# A minibinder against an ASCH domain-containing protein

Our target was an ASCH domain-containing protein from an unclassified Mesorhizobium.

Target sequence: MSAHRIFRAPIGSLIAWSDATPQPPERHRKKLSQWQSNNSRGRLIRKQGEAVVGTISLPASFTLHEADYGSGGVVAVRVLRTFSLDSRLRFTLLERPAMGAVRVLDRPGEDAELVHLAQNRADAEEWLTRHFYPNAVLNQITADEIAADHVEGRAA

Starting binder: RLRRYRDEDFDLEALSPDARAEVEKYLKLFDEYSADGSILELEFSYRDKNGKRRRGSLVIFDDDDDQ

In silico complex, binder last:
Amino acid sequence: MSAHRIFRAPIGSLIAWSDATPQPPERHRKKLSQWQSNNSRGRLIRKQGEAVVGTISLPASFTLHEADYGSGGVVAVRVLRTFSLDSRLRFTLLERPAMGAVRVLDRPGEDAELVHLAQNRADAEEWLTRHFYPNAVLNQITADEIAADHVEGRAA
Amino acid sequence: RLRRYRDEDFDLEALSPDARAEVEKYLKLFDEYSADGSILELEFSYRDKNGKRRRGSLVIFDDDDDQ
């Protein structure tokens, strides 16, 4: 599907992107890394609308969380990828967030970023005791949201 | 490479030697990342020299234009 359809997916969806080329052999680390920049997956954590900065018009975009590194180390790293709606890559919606799951957002409002998708509110609250997000907001995925997605998401 | 930070500027030189070494290790993992129409961002979470929790980002562009 196109980037335009991904922009309408719910925050917390698991998304794949591809340039439709074959994976190089794993022993070719440089080629593999370059290929993975256009052929990977991530969770939809943030959406940005169209903007005008001075005289420049910026297209709408969305951000995927691809991977984490450094768990338990001196530094933890979140790897993020931002795609504009102009992207020519092929996107696939692999999974929508489940009913009852709780989005942990880093701040209130439209600029919020998903930092964790918890199974329920208790798990979300426990996760926040271990991760520093002082302005966090919790958002539970309801049956009504899921029902609306099924009706809106299909032409049939 | 441009850096964009939602909350605070990220300063590699302000890191402890151990934290800087880990950050540089992760930057090397992504040296070969280049994608049409996308931007790579590495969001780091760490403690500074005073023990304060910090979070910062480095935005990685390939700004080489083929002419």

Every structure and outcome here came from a model's prediction, and none from an experiment.

## The N-terminal loop and first strand

Round 1 made two replacements, R6D and A19L. Binder Arg6 had formed salt bridges with target Asp106 and Glu113, while Ala19, in the helix, had grazed target Val74 and Val75. What followed for predicted binding was a large impairment, so the parent sequence stayed. Leu19 reached target Val75 and Val77, but Asp6 held nothing and the pose shifted. An acid facing an acidic patch may have been the trouble.

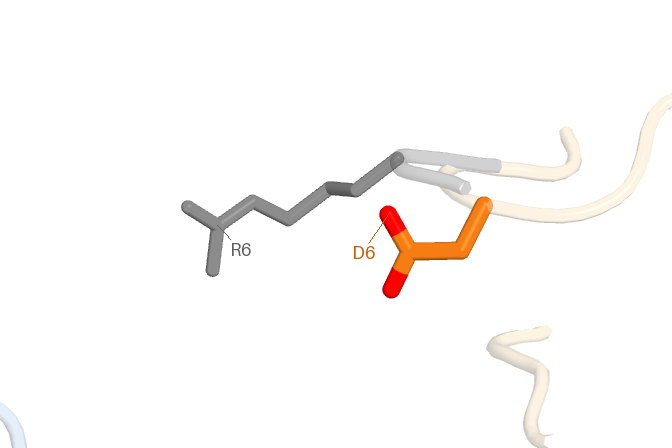
R6D, with the old binder laid onto the new pose and no target residue near enough to draw; close-ups show old side chains in gray, new ones in orange and target residues in blue. In every panel, a dashed line is a polar contact in that particular model; only those that persist from model to model count as bonds in the text.

Round 2 tried E32Q and E41W. The binder's Glu32 had touched target Lys30 and Gln34, and its Glu41 had paired backbones with target Leu80 and formed a salt bridge with Arg46. From what the model said, the pair likely diminished binding severely, and it was dropped. The binder could no longer be placed with confidence, perhaps because a bulky, neutral ring made a poor partner for target Arg46.

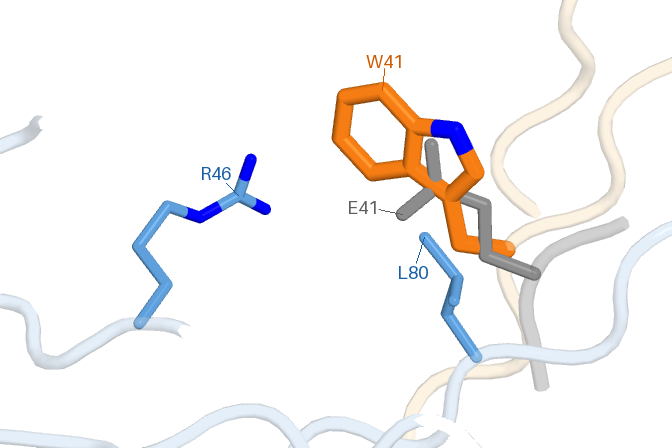
E41W with target Arg46 and Leu80.

Round 3 repeated E32Q with E43L and R53E. Binder Glu43 had a salt bridge to target Arg78 but lay near the like-charged Glu113, and binder Arg53 leaned on target Phe132. The bottom line was predicted binding essentially unaffected, and the parent sequence stood. Leu43 kept its backbone pairing and lay against target Arg78 and Leu80, while Glu53 lost contact. Since E32Q was tolerated here, suspicion for round 2 fell on E41W.

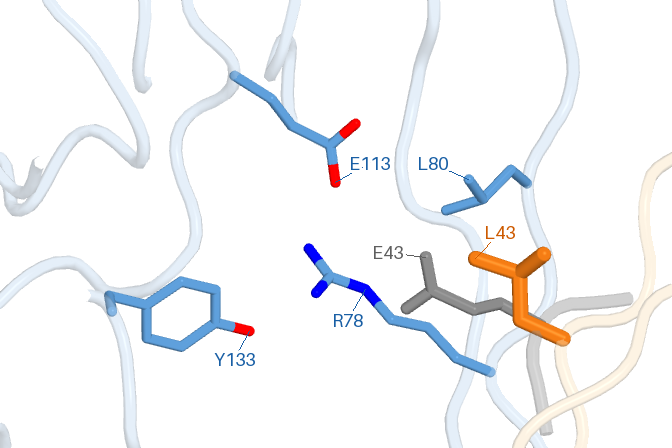
E43L with target Arg78, Leu80, Glu113 and Tyr133.

In round 4 came A35S and L40F. Binder Ala35 had no lasting contact, and Leu40 rested against target Arg81. The model's call was flat binding, so neither was kept. Ser35 stayed free, and Phe40 added target Val79, suggesting room for a ring but little reward.

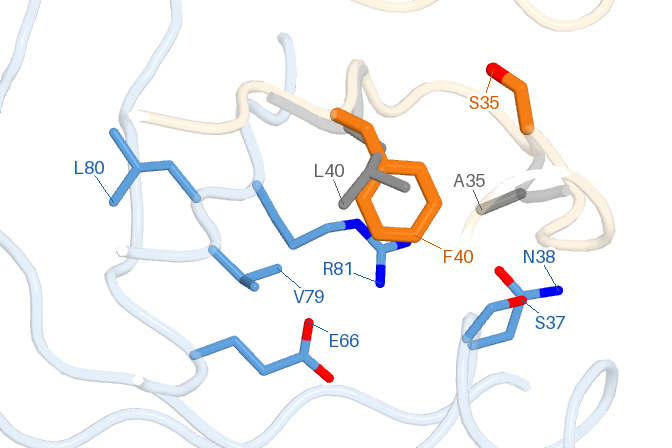
L40F and A35S with target Ser37, Asn38, Val79 and Arg81.

## The helix and its neighbors

Round 5 brought F30Y and E32R. Binder Phe30 had sat on target Val79, and Glu32 beside target Lys30 and Gln34. What followed in the prediction was no net effect, leaving the parent sequence in place. Tyr30 added a hydrogen bond to target Tyr69, whereas Arg32 lost contact. A gain and a loss may have cancelled, or neither mattered much.

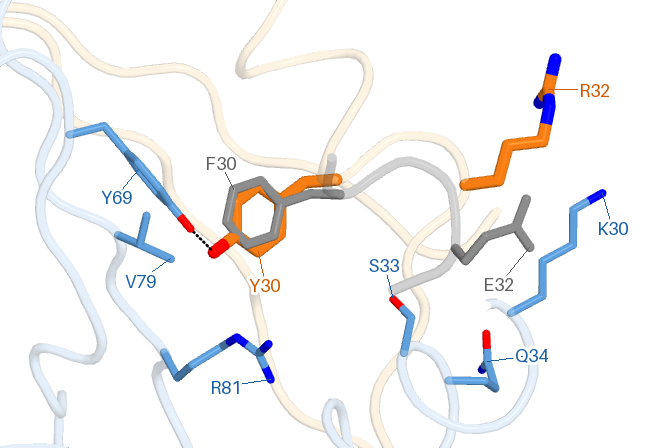
F30Y and E32R with target Lys30, Gln34, Tyr69 and Val79.

Round 6 combined A19V and S34V. Binder Ala19 had only brushed target Val74 and Val75, and binder Ser34 made a backbone hydrogen bond to target Ser37. According to the model, these likely enhanced binding, and both entered the parent sequence. Val19 now met target Val75, and Val34 kept the backbone bond while settling against target Gln34. Modest added nonpolar surface plausibly helped at either site, even though binder Arg6 lost its bridge to target Asp106.

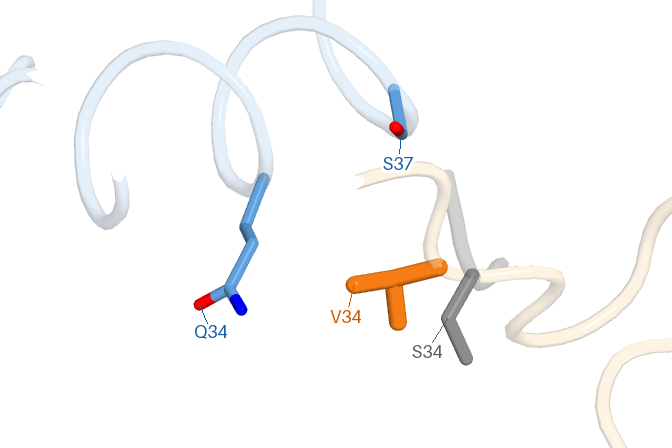
S34V with target Gln34 and Ser37.

Round 7 tried E32P, E43Q and S45A. Binder Glu32 had touched target Lys30, Glu43 still sat between target Arg78 and Glu113, and Ser45 paired backbones with target Ala76. On balance, predicted binding was about the same, and none was retained. Gln43 hydrogen-bonded to both charged neighbors and Ala45 kept the pairing, but Pro32 made no contact and binder Val34 lost its hold, possibly offsetting any gain.

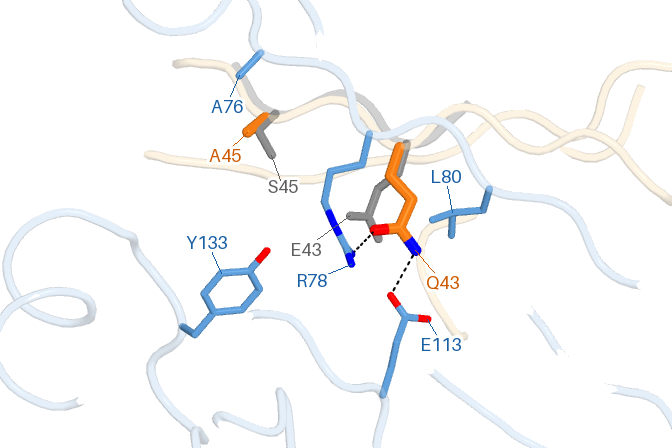
E43Q and S45A with target Ala76, Arg78 and Glu113.

Round 8 took E32P and E43Q again, now with R53P, at the binder residue that leaned on target Phe132. Here the model's call was that binding went up, and all three joined the parent sequence. Pro53 kept that contact, Pro32 skimmed target Ser33 and Gln34, and Gln43 again bonded to target Arg78 and Glu113. An amide can serve both charges without repelling either. Still, round 7 had those bonds too, so adding Pro53 or keeping Ser45 may have made the difference.

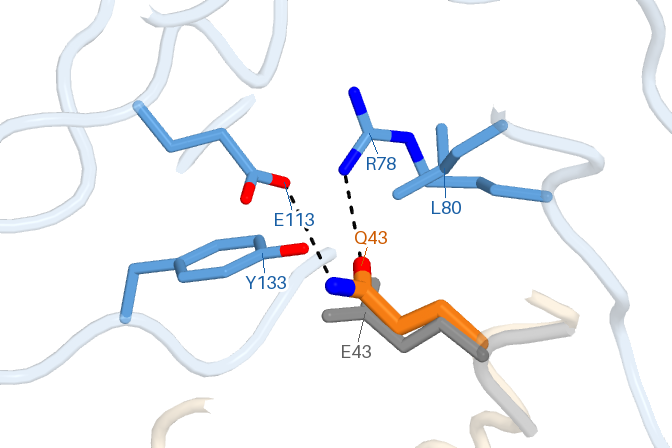
E43Q with target Arg78, Leu80, Glu113 and Tyr133.

Round 9 introduced L29M, F30M and D62E. Of the old binder residues, only Phe30 had steady partners, target Tyr69 and Val79. What followed was a predicted impairment, and the set was discarded. Met29 picked up Tyr69, Met30 held only Val79, and Glu62 stayed free. A flexible chain may have supported the helix less well than a ring, since binder Tyr33 also lost hydrogen bonds to target Gln36 and Ser37.

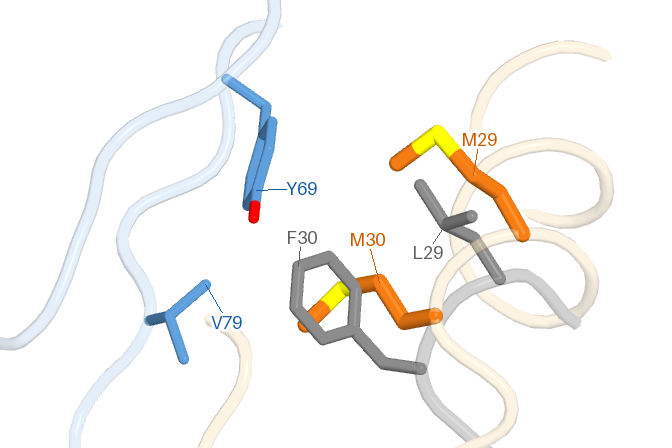
F30M and L29M with target Tyr69 and Val79.

## The loops at the rim

Round 10 paired L29M with S38T. Binder Leu29 had no firm contact, while Ser38 hydrogen-bonded to target Arg81 and touched Phe83. By the model's account, binding was likely diminished, so the parent sequence remained. Met29 again found target Tyr69, but Thr38 kept only Phe83. Its extra methyl group may have turned the hydroxyl away from Arg81.

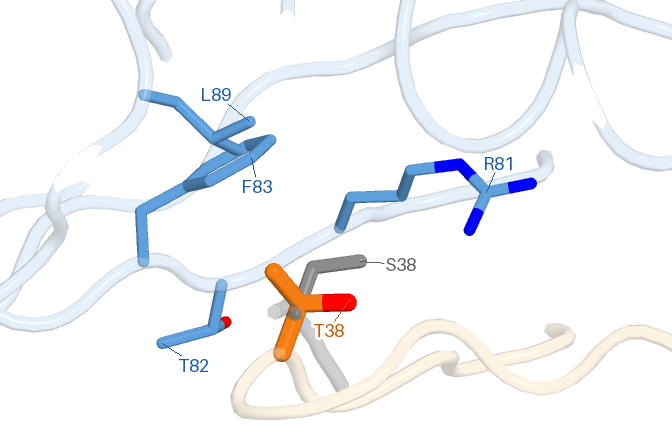
S38T with target Arg81, Thr82, Phe83 and Leu89.

Round 11 made R6L and A35P. Binder Arg6 had been bridging target Asp106 and Glu113, and Ala35 lay loosely near target Ser37 and Asn38. The bottom line was poorer predicted binding, and both were left behind. Pro35 closed on Ser37 and Asn38, but Leu6 engaged nothing. As in round 1, losing the positive charge was a plausible cause, though the proline could have contributed.

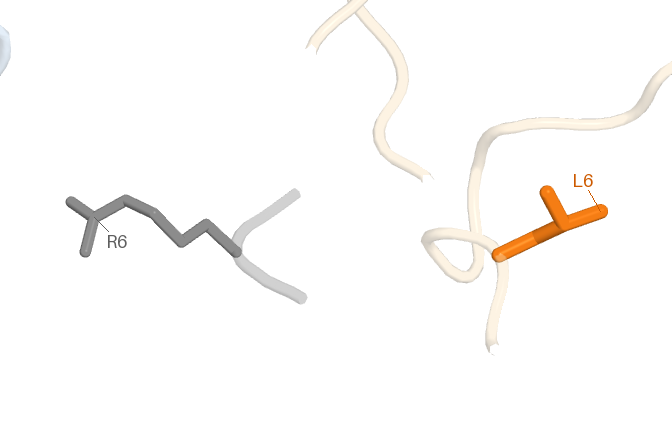
R6L, with the old binder laid onto the new pose and no target residue near enough to draw.

Round 12 tried Y5F, D7N and A35S. Binder Tyr5 had been free, Asp7 had a salt bridge to target Arg107, and Ala35 skirted target Asn38. The call on predicted binding was flat, and the parent sequence was unchanged. Phe5 stayed free, Asn7 gave up the bridge, and Ser35 hydrogen-bonded to Asn38. That bridge was apparently dispensable, or the new bond made up for it.

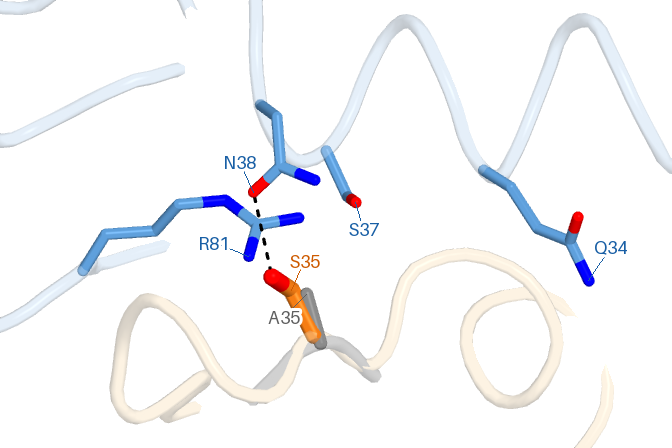
A35S with target Gln34, Ser37, Asn38 and Arg81.

Round 13 added D7A to L29M and S38T, replacing the binder's partners for target Arg107 and Arg81 along with the uncommitted Leu29. The modelled consequence was impairment, so none was carried forward. Ala7 lost contact, Met29 only grazed target Tyr69, and Thr38 again missed Arg81. The last two replacements had already fared poorly together, so Ala7 need not have been responsible.

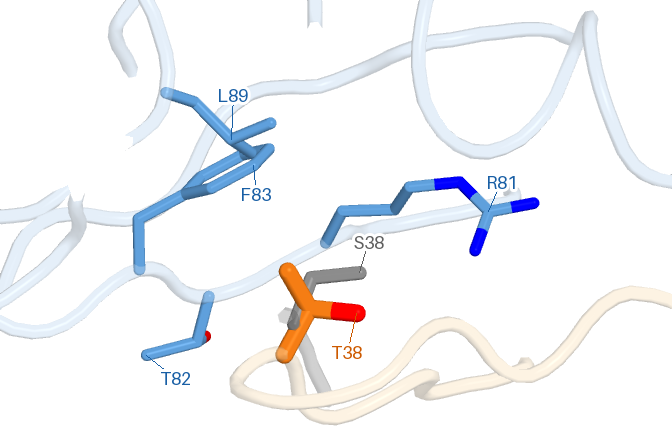
S38T with target Arg81, Thr82, Phe83 and Leu89.

Round 14 combined F10L, F30M and D36P. Binder Phe10 and Asp36 had no regular partners, and Phe30 lay across target Tyr69 and Val79. The model said this likely weakened binding, and the parent sequence held. Leu10 and Pro36 stayed free and Met30 kept both partners, so their own contacts explained little. As in round 9, though, Met30 coincided with lost hydrogen bonds at binder Tyr33 and Val34.

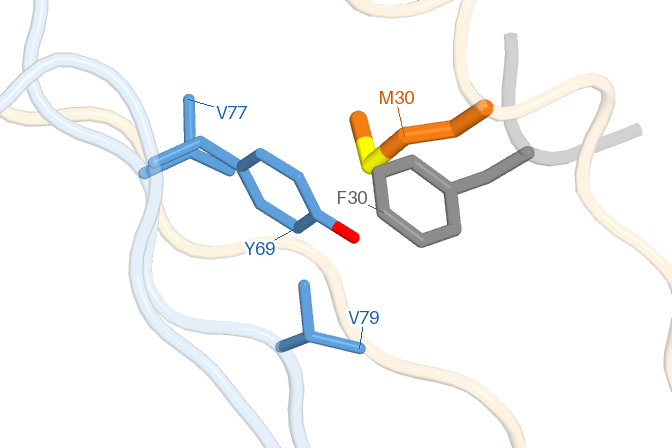
F30M with target Tyr69, Val77 and Val79.

## The strands and the helix face

Round 15 brought D18V, E41K and L42F. Binder Asp18 had brushed target Val74, Glu41 had its salt bridge to target Arg46, and Leu42 covered target Val77 and Val79. The net result was far poorer predicted binding, and the set was rejected. Val18 met Val74 and Phe42 kept both valines, but Lys41 lost the bridge. A positive charge beside Arg46 was the likeliest culprit, in keeping with round 2, although Phe42 may also have been crowded.

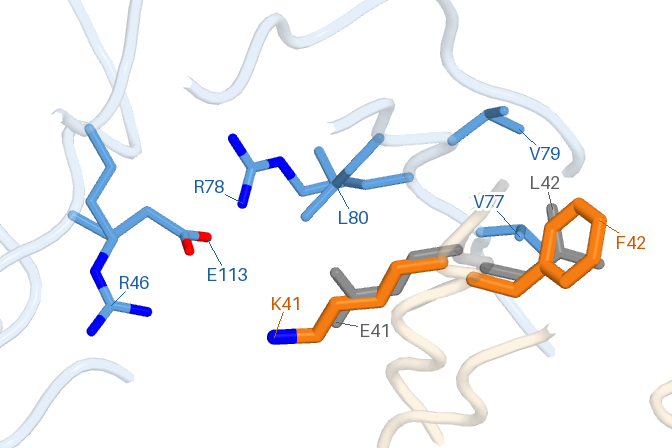
E41K and L42F with target Arg46, Val77, Val79 and Leu80.

Round 16 tried V23Y and F44Y. Binder Val23 had lightly touched target Val75, and Phe44 lay over target Val75 and Val77. The model's call was binding sharply down, so neither was kept. Tyr44 retained both partners, and Tyr23 had none. A hydroxyl among valines, or a large ring at position 23, may have disturbed the fit between the binder's helix and strand.

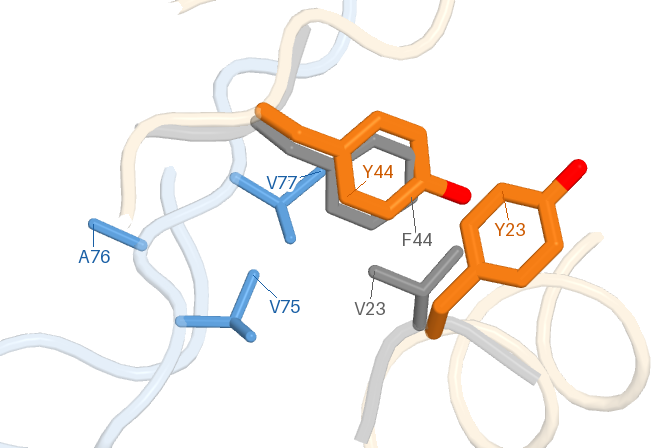
F44Y and V23Y with target Val75, Ala76 and Val77.

Round 17 made Y26F, A35P and R55H. Binder Tyr26 had lain against target Tyr69 and Val77 and hydrogen-bonded to the Gly70 backbone. Binder Ala35 hovered near target Asn38, and Arg55 bonded to target Tyr133 and the Phe132 backbone. What followed was a large predicted impairment, and the parent sequence stayed. Pro35 touched Asn38, Phe26 lost the Gly70 bond, and His55 lost the Tyr133 bond. Either lost bond could have mattered, as could the proline shared with round 11.

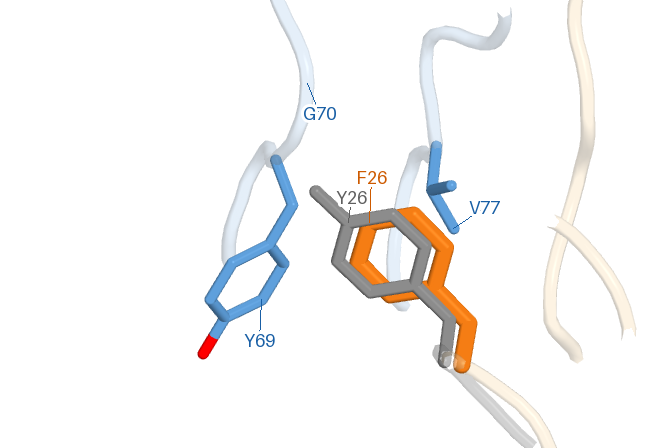
Y26F with target Tyr69, Gly70 and Val77.

Round 18 paired S38T with S45A. Binder Ser38 had bonded to target Arg81, and Ser45 had paired backbones with target Ala76. From what the model said, binding likely fell, and both were dropped. Ala45 preserved the pairing, while Thr38 once more lost Arg81. This happened without Met29, strengthening the case against threonine, although it was never tried alone.

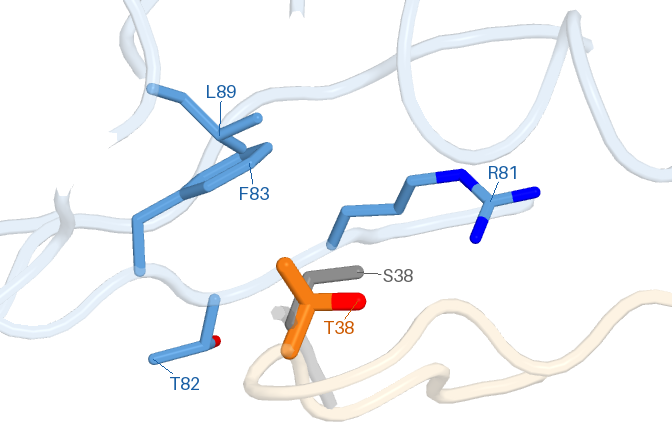
S38T with target Arg81, Thr82, Phe83 and Leu89.

## The interface as a whole

The best design came from round 8 and carried A19V, E32P, S34V, E43Q and R53P. Its interface was modelled with confidence, and it was predicted to bind far better than the start.

Final binder: RLRRYRDEDFDLEALSPDVRAEVEKYLKLFDPYVADGSILELQFSYRDKNGKPRRGSLVIFDDDDDQ

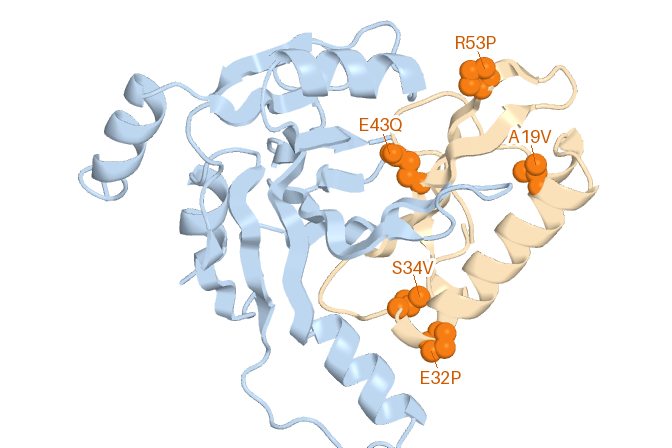
The final complex, with the target in pale blue, the binder in pale orange and side chains that differ from the start as orange spheres.

So what did this target want? The predictions favored a binder strand pairing through positions 39, 41, 43 and 45 with target Thr82, Leu80, Arg78 and Ala76. Alongside it, binder Val19, Tyr26, Phe30, Leu42 and Phe44 covered the nonpolar surface of target Tyr69, Val75, Val77 and Val79, with an aromatic ring preferred at 30. At the far end, binder Tyr33 and Val34 met the target helix around Gln34 and Gln36.

Around that core, the predictions favored matched polar groups: an acid at binder 41 for target Arg46, an arginine at 6 for target Asp106 and Glu113, and a neutral amide at 43 between target Arg78 and Glu113. They also favored keeping the hydroxyls of binder Tyr26 and Ser38, and Pro53 and Arg55 beside target Phe132 and Tyr133.

They disfavored designs that removed or reversed the charge at binder 6 or 41, or carried methionine at 29 or 30, proline at 35, threonine at 38, or tyrosines at 23 and 44. Because replacements always came in groups, each of these single-position preferences remained an inference.